# Mutating a nanobody against an anti-sigma factor antagonist

The target, an anti-sigma factor antagonist from a Nitrospinota bacterium: MKCETRKVGNVTIFGIVGDVVFSHLNEIRETIKKEMAEATTNKFLLDLTKVGMIDSAGVGFIVSVYKTVLSNKGSFALINPNEAVESVLQTVGLTRLFKVFESEDEAIKAI

The starting binder, a 113-residue nanobody: QVQLQESGGGLVQAGGSLRLSCAASGNISSMDYVGWYRQAPGKEREFVAAIVLETILLYADSVKGRFTISRDNAKNTVYLQMNSLKPEDTAVYYCASNFGAYWGQGTQVTVSS

The predicted pose of the binder on its target:
């Protein structure tokens, strides 16, 4: 599992590659924590295009990112979760909290 | 490990009220999510309400305005106040923590007409 960080204008995008599951979170947690601490803007997107599946620990990780963004009065949204990932988020009620976009372009325009 | 125990279920007339409790014990360091779910006979388990990051309250459309979720941190307990109960609310109610990783055993709520 990897995290690929990129910036488009004043928006920071975290591209996750692989499953967002308990055993894989160590690899991305420190990267994202560091990038958010060093960011000069408060707009963040989590790109899930290359994410296959998510478990409860992975959902908890997304919520922890959201918590950090909220504490800095920022904006947060998700990009392109597959049906399995979106179904998990819907089941726990979190799609009522997060905005979800099908593409990076749509997300950047809206955030 | 988190252990969850629901209580407060029972039989109630339509229009009545019940308060469910979800008491947590064990390793409760990740109580950033407590959700209530329900499962009626022959149906899939469905989301009812959640408290997220201690202050964010989420509700299914079918219960908004009738149900209230709250939390008592001193008691490590989350409550679901259910008012204006309808026969359609009849189900086994479950609490869950850690975004569905840990579940209680459920408490039956039966709403008679």
């Amino acid at each position: 599992m990897k995290c690929e960080t990129r910036k488009v204008g004043n928006v920071t995008i975290f591209g996750i590659v692989g499953d967002v599951v308990f055993s894989h979170l160590n690899e991305i947690r420190e990267t994202i924590k560091k990038e958010m601490a060093e960011a000069t803007t408060n707009k963040f997107l989590l790109d899930l295009t290359k994410v296959g599946m998510i478990d409860s620990a992975g959902v908890g990780f997304i919520v922890s990112v959201y918590k950090t963004v909220l504490s800095n009065k920022g904006s947060f949204a998700l990009i392109n979760p597959n049906e399995a990932v979106e179904s998990v988020l819907q089941t726990v009620g979190l799609t009522r909290l997060f905005k979800v976009f099908e593409s990076e372009d749509e997300a950047i325009k809206a955030i | 490990q988190v252990q969850l125990q629901e209580s407060g279920g029972g039989l109630v007339q339509a229009g009545g009220s019940l308060r469910l409790s979800c008491a947590a014990s064990g390793n409760i360091s990740s109580m950033d999510y407590v959700g209530w779910y329900r499962q009626a006979p022959g149906k899939e388990r469905e989301f009812v309400a959640a408290i997220v990051l201690e202050t964010i309250l989420l509700y299914a459309d079918s219960v908004k305005g009738r149900f209230t979720i709250s939390r008592d941190n001193a008691k490590n307990t989350v409550y679901l106040q259910m008012n204006s109960l309808k026969p359609e609310d009849t189900a086994v109610y479950y609490c869950a923590s850690n975004f569905g990783a840990y579940w209680g055993q459920g408490t039956q709520v039966t709403v008679s007409s």

The site was a largely helical, hydrophobic surface spanning target residues Ser56 to Leu70 and Thr91 to Leu97. The nanobody met it with Tyr33 of CDR1, framework residue Phe47, Leu53, Ile56, Leu58 and Tyr59 of CDR2, and Phe99 of CDR3. Numbering is sequential along each chain and follows no antibody scheme.

All structures and outcomes here were predicted by computer, and no binding was measured. Each mutant was made from the best design so far, called the template, and replaced it only by ranking better.

## 1. Y59I and F99L

The binder's Tyr59 made a backbone hydrogen bond to target Arg96, while Phe99 lay against target Ser56, Val59, Gly60, Val63 and Leu94. The mutant ranked far worse and had no reliable pose. Leucine may have been too small to replace the ring, although Y59I could also have contributed.

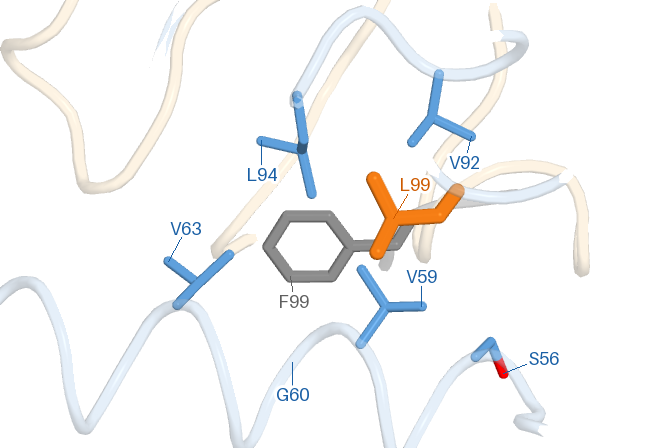
F99L beside target Ser56, Val59, Gly60, Val63 and Leu94, with the old side chain gray, the new one orange and target residues blue. The close-ups each come from a single predicted structure, whose polar contacts are dashed; only those that persist from model to model count as bonds in the text.

## 2. Y33R

The binder's Tyr33 rested on target Val92 and hydrogen-bonded to its backbone. Computed binding fell sharply, and the model could not place the mutant with confidence. Arginine can donate hydrogen bonds, but it probably brought an unwelcome charge to a nonpolar spot.

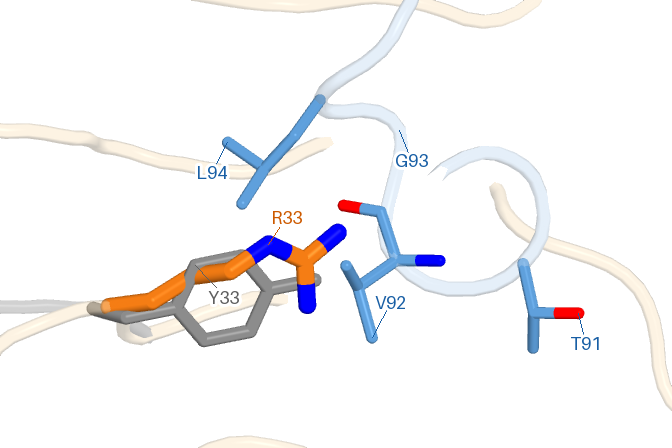
Y33R overlaid on the template's pose, near target Thr91, Val92, Gly93 and Leu94.

## 3. V52M

Val52, in the binder's CDR2, only grazed target Val63 and Leu94. The methionine mutant ranked worse. Met52 packed against both residues and reached target Leu97, so the contacts alone did not explain the loss.

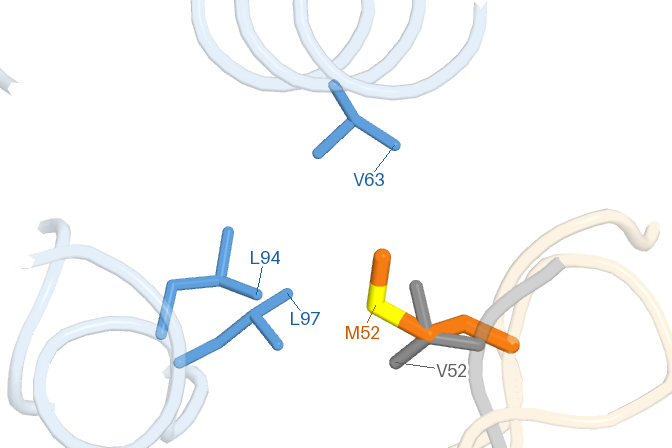
V52M with target Val63, Leu94 and Leu97.

## 4. L53Y and Y59L

The binder's Leu53 lay on target Val63 and Lys67, and Tyr59 held the backbone bond to target Arg96. This mutant underperformed by a wide margin in silico. Tyr53 kept leucine's partners and added target Ser64, and binder Ile56 reached target Tyr66, but Leu59 merely brushed Arg96. Either the bulkier ring or the lost bond could have been responsible.

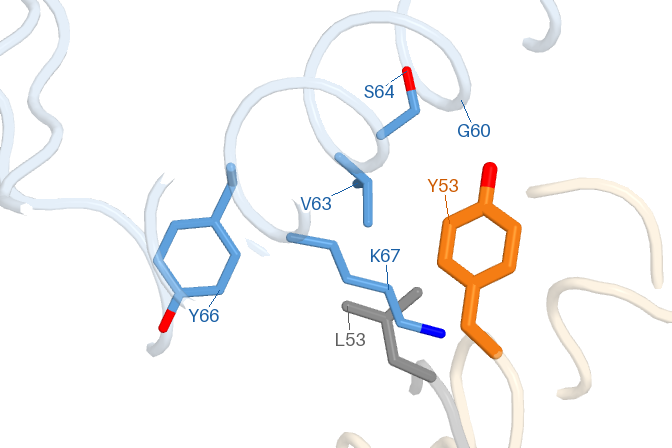
L53Y with target Val63, Ser64, Tyr66 and Lys67.

## 5. V52Y and L53N

These mutations replaced binder Val52, at the fringe of target Val63 and Leu94, and Leu53, which sat on Val63 and Lys67. Computed binding went down steeply, leaving no trustworthy pose. Crowding by tyrosine and the polarity of asparagine were both plausible causes.

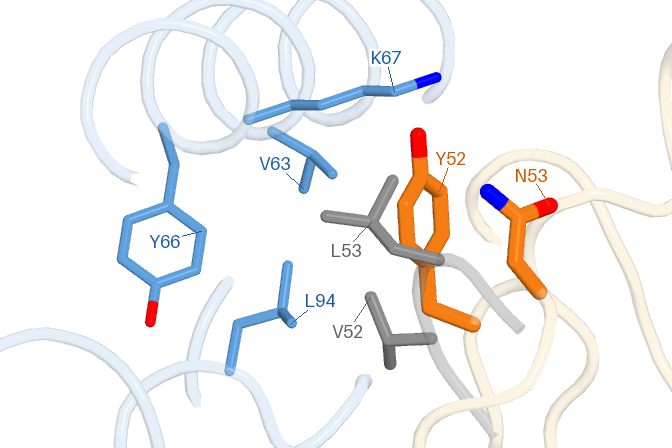
V52Y and L53N overlaid on the template's pose, near target Val63, Lys67 and Leu94.

## 6. D32I and G100L

Neither Asp32 in CDR1 nor Gly100 in CDR3 touched the target consistently. The mutant ranked better and became the template. Ile32 now met target Val63, and Leu100 covered target Thr91 and Val92. Both probably buried more nonpolar surface, but their contributions could not be separated here.

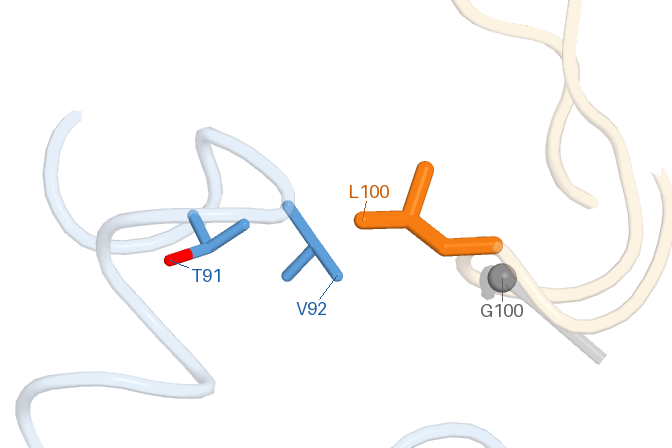
G100L with target Thr91 and Val92.

## 7. Y33N and F99D

Two binder rings gave way to small polar groups: Tyr33, bonded to target Val92, and Phe99, on the patch around target Val59 and Leu94. The mutant ranked far below the template, with its placement uncertain. Much hydrophobic surface was removed, and burying an aspartate would probably have been costly.

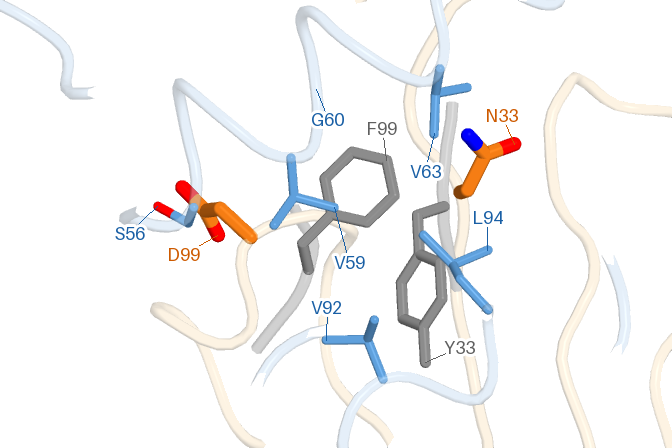
F99D and Y33N overlaid on the template's pose, near target Val59, Val63, Val92 and Leu94.

## 8. V52T and L53F

The binder's Val52 lightly touched target Val63 and Leu94, next to Leu53 on Val63 and Lys67. In silico the mutant underperformed heavily, and no dependable pose emerged. Threonine added a hydroxyl near nonpolar residues and phenylalanine added bulk; either might have disturbed the fit.

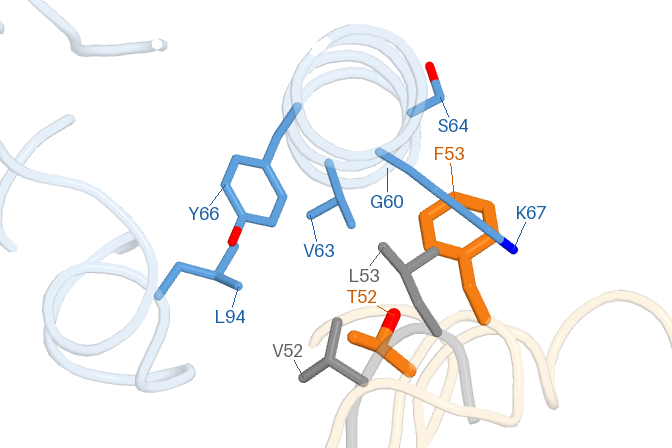
L53F and V52T with target Val63, Tyr66, Lys67 and Leu94.

## 9. L53K

Here binder Leu53, the partner of target Val63 and Lys67, was changed alone. Computed binding dropped greatly, and the complex could not be modelled confidently. Lysine would have set one positive charge beside another while covering the valine less well.

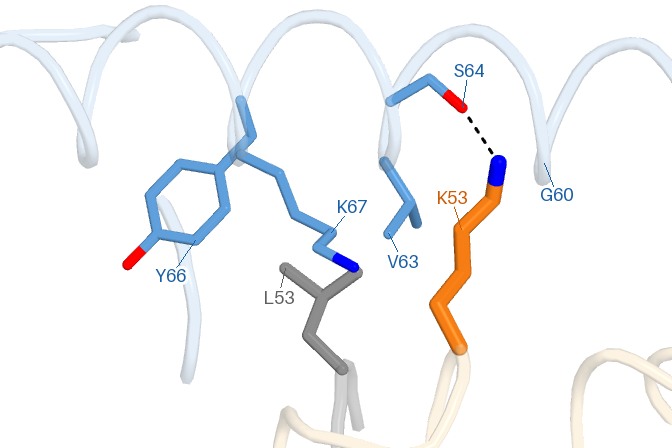
L53K with target Val63, Tyr66 and Lys67.

## 10. I32M and F99H

In the template, Ile32 touched target Val63, and Phe99 spanned the surface from target Ser56 to Leu94. The mutant ranked much worse and lacked a convincing pose. Histidine is smaller and more polar than phenylalanine and may have suited the patch poorly, though I32M was not excluded as a cause.

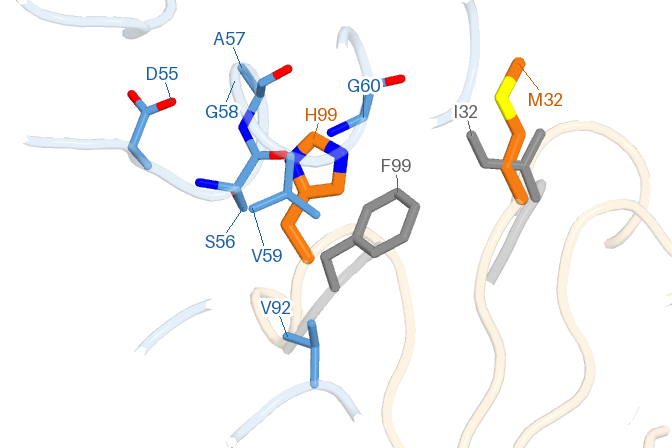
F99H and I32M overlaid on the template's pose, near target Ser56, Val59, Gly60 and Val92.

## 11. I32D and E54Q

I32D restored the binder's original aspartate in place of the isoleucine on target Val63. E54Q neutralized a CDR2 residue with no stable target contact. The mutant outperformed the template in silico and replaced it.

Neither Asp32 nor Gln54 held a steady contact, although binder Val52 settled against target Leu94. The reason for the gain was unclear, but Ile32 was evidently dispensable. The template now differed from the start by E54Q and G100L.

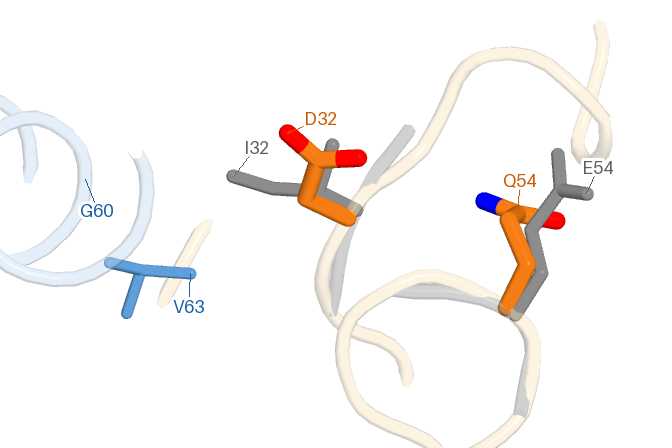
I32D and E54Q with target Gly60 and Val63.

## 12. L53F and F99Y

By now binder Leu53 touched target Tyr66 as well as Val63 and Lys67, while Phe99 occupied its original patch. Computed binding went far down. Tyr99 kept the partners of Phe99, but Phe53 missed Tyr66 and binder Val52 slipped off target Leu94. A poorly fitting ring at 53 or a buried hydroxyl at 99 might have accounted for this.

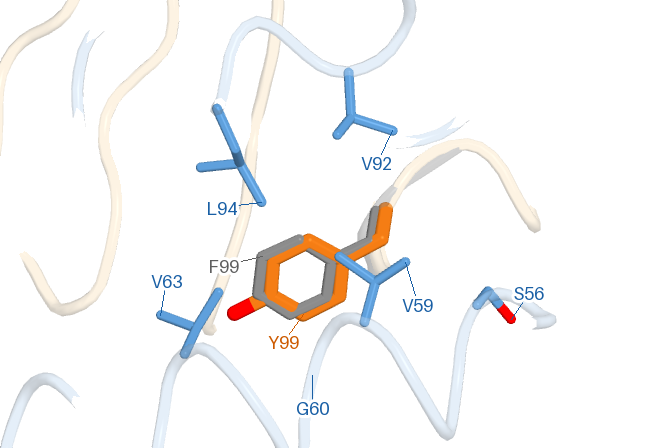
F99Y with target Ser56, Val59, Gly60, Val63 and Leu94.

## 13. Y33M and L58V

The binder's Tyr33 was bonded to the backbone of target Val92, and Leu58 skimmed target Gly93, Leu94, Arg96 and Leu97. The pair ranked far worse.

Met33 packed against Val92 and Leu94 without the hydrogen bond, and Val58 lay on Arg96. Binder Tyr37, a framework residue, switched its hydrogen bond from the backbone of target Thr91 to that of Val92. Binder Phe99 also reached Val92, and Val52 left Leu94. The interface had apparently shifted, and its new contacts did not compensate.

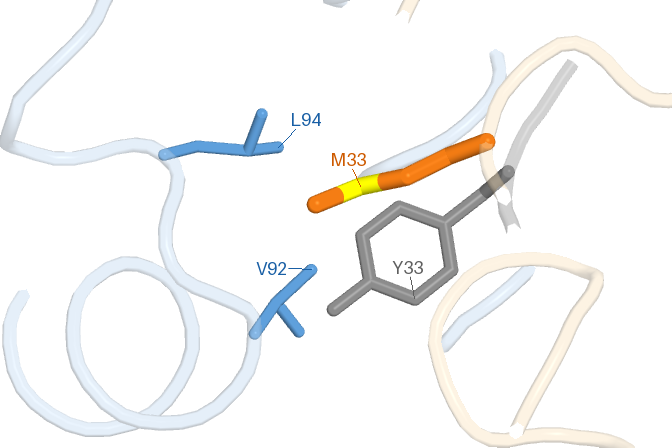
Y33M with target Val92 and Leu94.

## 14. Y33I and L53V

Beta-branched residues replaced binder Tyr33, on target Val92, and Leu53, on target Val63, Tyr66 and Lys67. The mutant underperformed badly in silico, with no well-defined pose. Both side chains were hydrophobic but shorter, and isoleucine lacked a hydroxyl, suggesting that hydrophobicity alone was insufficient.

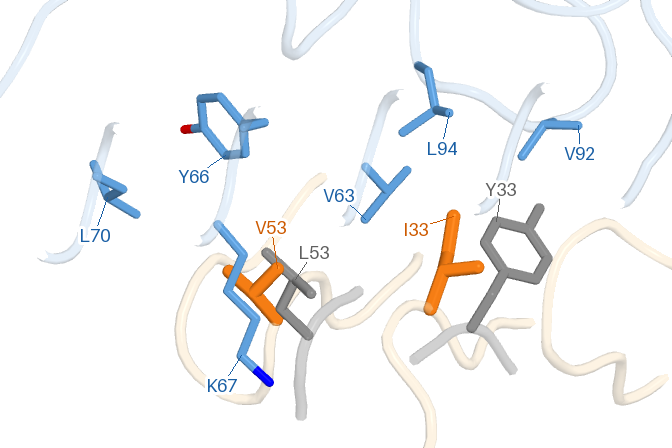
L53V and Y33I with target Val63, Tyr66, Lys67 and Val92.

## 15. Y59K and L100G

In this template, binder Tyr59 made only faint contact with target Arg96, whereas Leu100 covered target Thr91 and Val92. Computed binding declined steeply. Lys59 formed a backbone hydrogen bond to Arg96, but Gly100 scarcely reached Val92. Binder Val52 also lost target Leu94, and Phe99 lost target Ser56. This was consistent with Leu100 steadying the interface, although a lysine near Arg96 might also have been unfavorable.

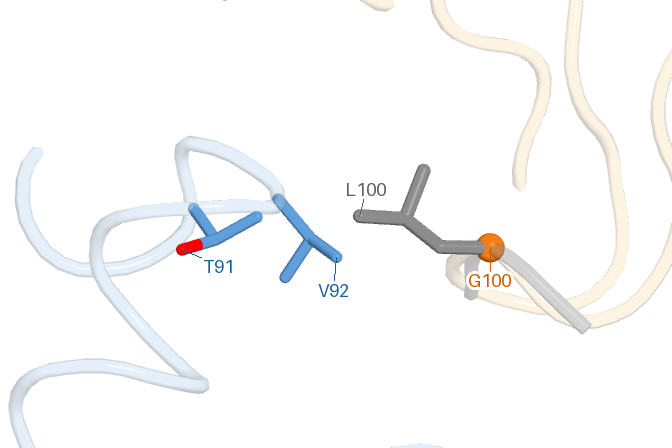
L100G with target Thr91 and Val92.

## 16. L53N

Asparagine was tested alone in place of binder Leu53, which lay against target Val63, Tyr66 and Lys67. The mutant ranked far worse and could not be positioned reliably. Asparagine resembles leucine in outline, so its polarity was the likely problem.

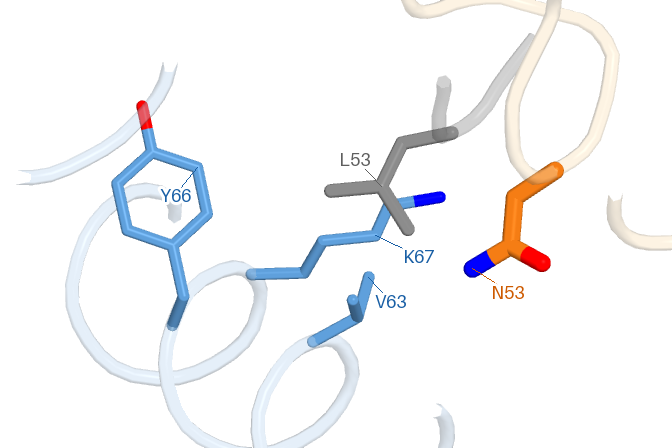
L53N with target Val63, Tyr66 and Lys67.

## 17. F99V

This single mutation removed the binder's ring from target Ser56, Val59, Gly60, Val63 and Leu94. Computed binding went down sharply.

Val99 made no lasting contact, and the pose changed. Binder Tyr37 and Leu100 lost their hold on target Thr91, and Val52 left Leu94. New contacts, including a salt bridge from binder Asp32 to target Lys67, did not make up the loss. The large ring had probably anchored the whole arrangement.

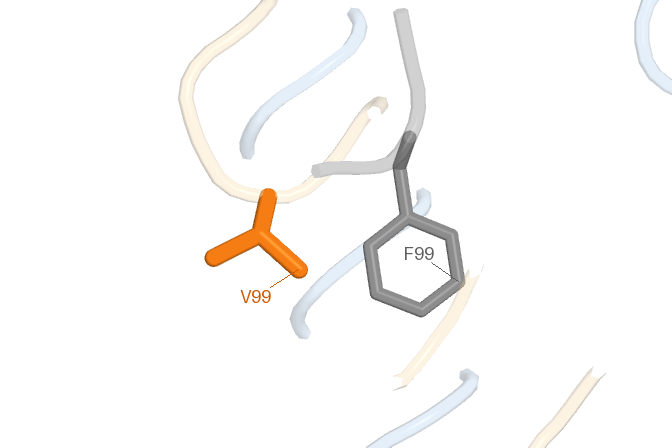
F99V, with the template superimposed on the mutant's pose.

## 18. A101K

Ala101, in the binder's CDR3, made glancing contact with target Ser56. The lysine mutant ranked better and was adopted as the template. Lys101 touched Ser56 just as lightly, so the contacts offered no explanation; an effect on overall charge or loop shape was possible.

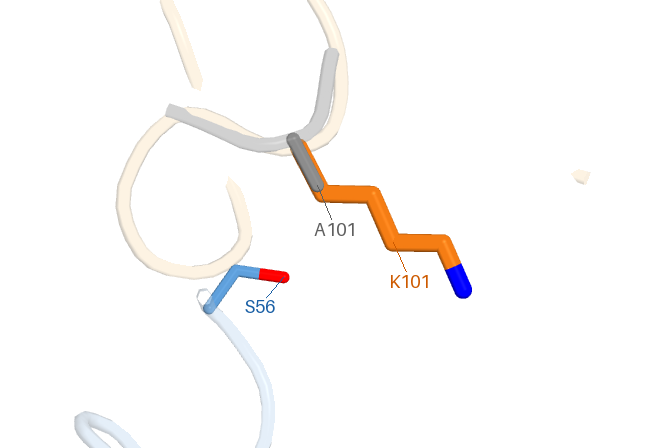
A101K with target Ser56.

## 19. F99N and L100Y

These mutations replaced binder Phe99, on the patch around target Val59, and Leu100, on target Thr91 and Val92. The mutant underperformed greatly in silico. Both new residues only brushed target Ser56. As with F99V, the hydrogen bond from binder Tyr37 to Thr91 disappeared and binder Asp32 paired with target Lys67, suggesting a similar displacement.

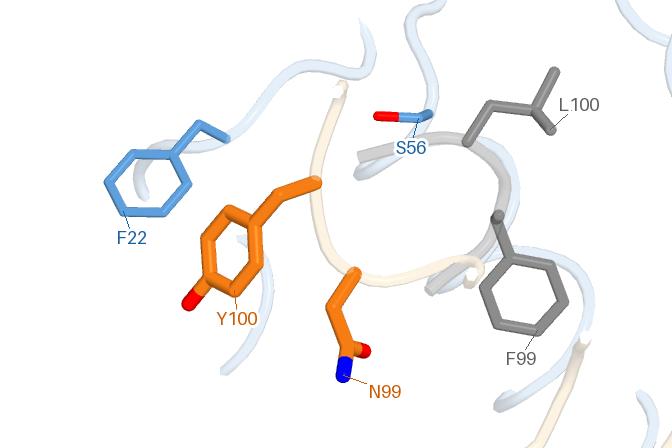
F99N and L100Y with target Phe22 and Ser56, the template superimposed on the mutant's pose.

## The resulting design

The best design was mutant 18, which carried E54Q, G100L and A101K: QVQLQESGGGLVQAGGSLRLSCAASGNISSMDYVGWYRQAPGKEREFVAAIVLQTILLYADSVKGRFTISRDNAKNTVYLQMNSLKPEDTAVYYCASNFLKYWGQGTQVTVSS

It ranked far better than the starting nanobody, and its interface was predicted with confidence.

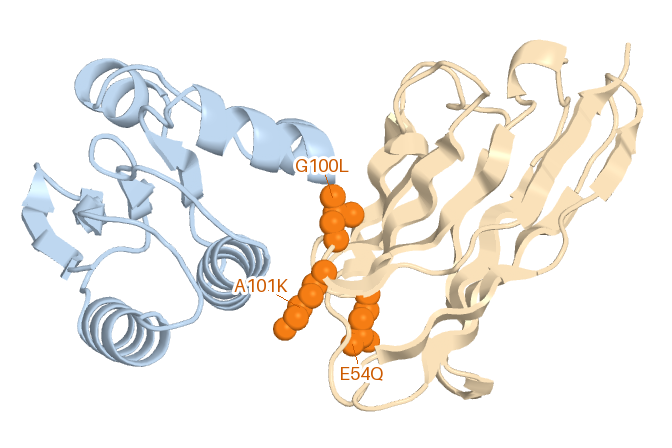
The whole final complex, with the target pale blue, the binder pale orange and the side chains that differ from the start as orange spheres.

## What the target wants from a binder

The predictions favored a closely fitted hydrophobic interface built on three binder residues. Phe99 supplied a large nonpolar ring for target Ser56, Val59, Gly60, Val63 and Leu94. Leu53 supplied a medium aliphatic side chain for target Val63, Tyr66 and Lys67. Tyr33 combined packing on target Val92 with a hydrogen bond to its backbone. Every mutant altered at one of these positions ranked far worse, including single mutants at each.

Around this core, the modelled interface used binder Leu100 to cover target Thr91 and Val92, and Tyr37 to bond to the Thr91 backbone. Binder Phe47, Ile56, Leu58 and Tyr59 lined the target stretch from Val92 to Leu97. Gln54 and Lys101 were retained without a clear structural role, and only A101K was tested alone.

The predictions argued against charged or small polar side chains in the core, against shrinking Phe99, and against enlarging Val52. Aromatic residues at 53 also fared poorly, though only in double mutants. Extra contacts were no guarantee of better computed binding, and every gain came from a peripheral change that left the core residues intact.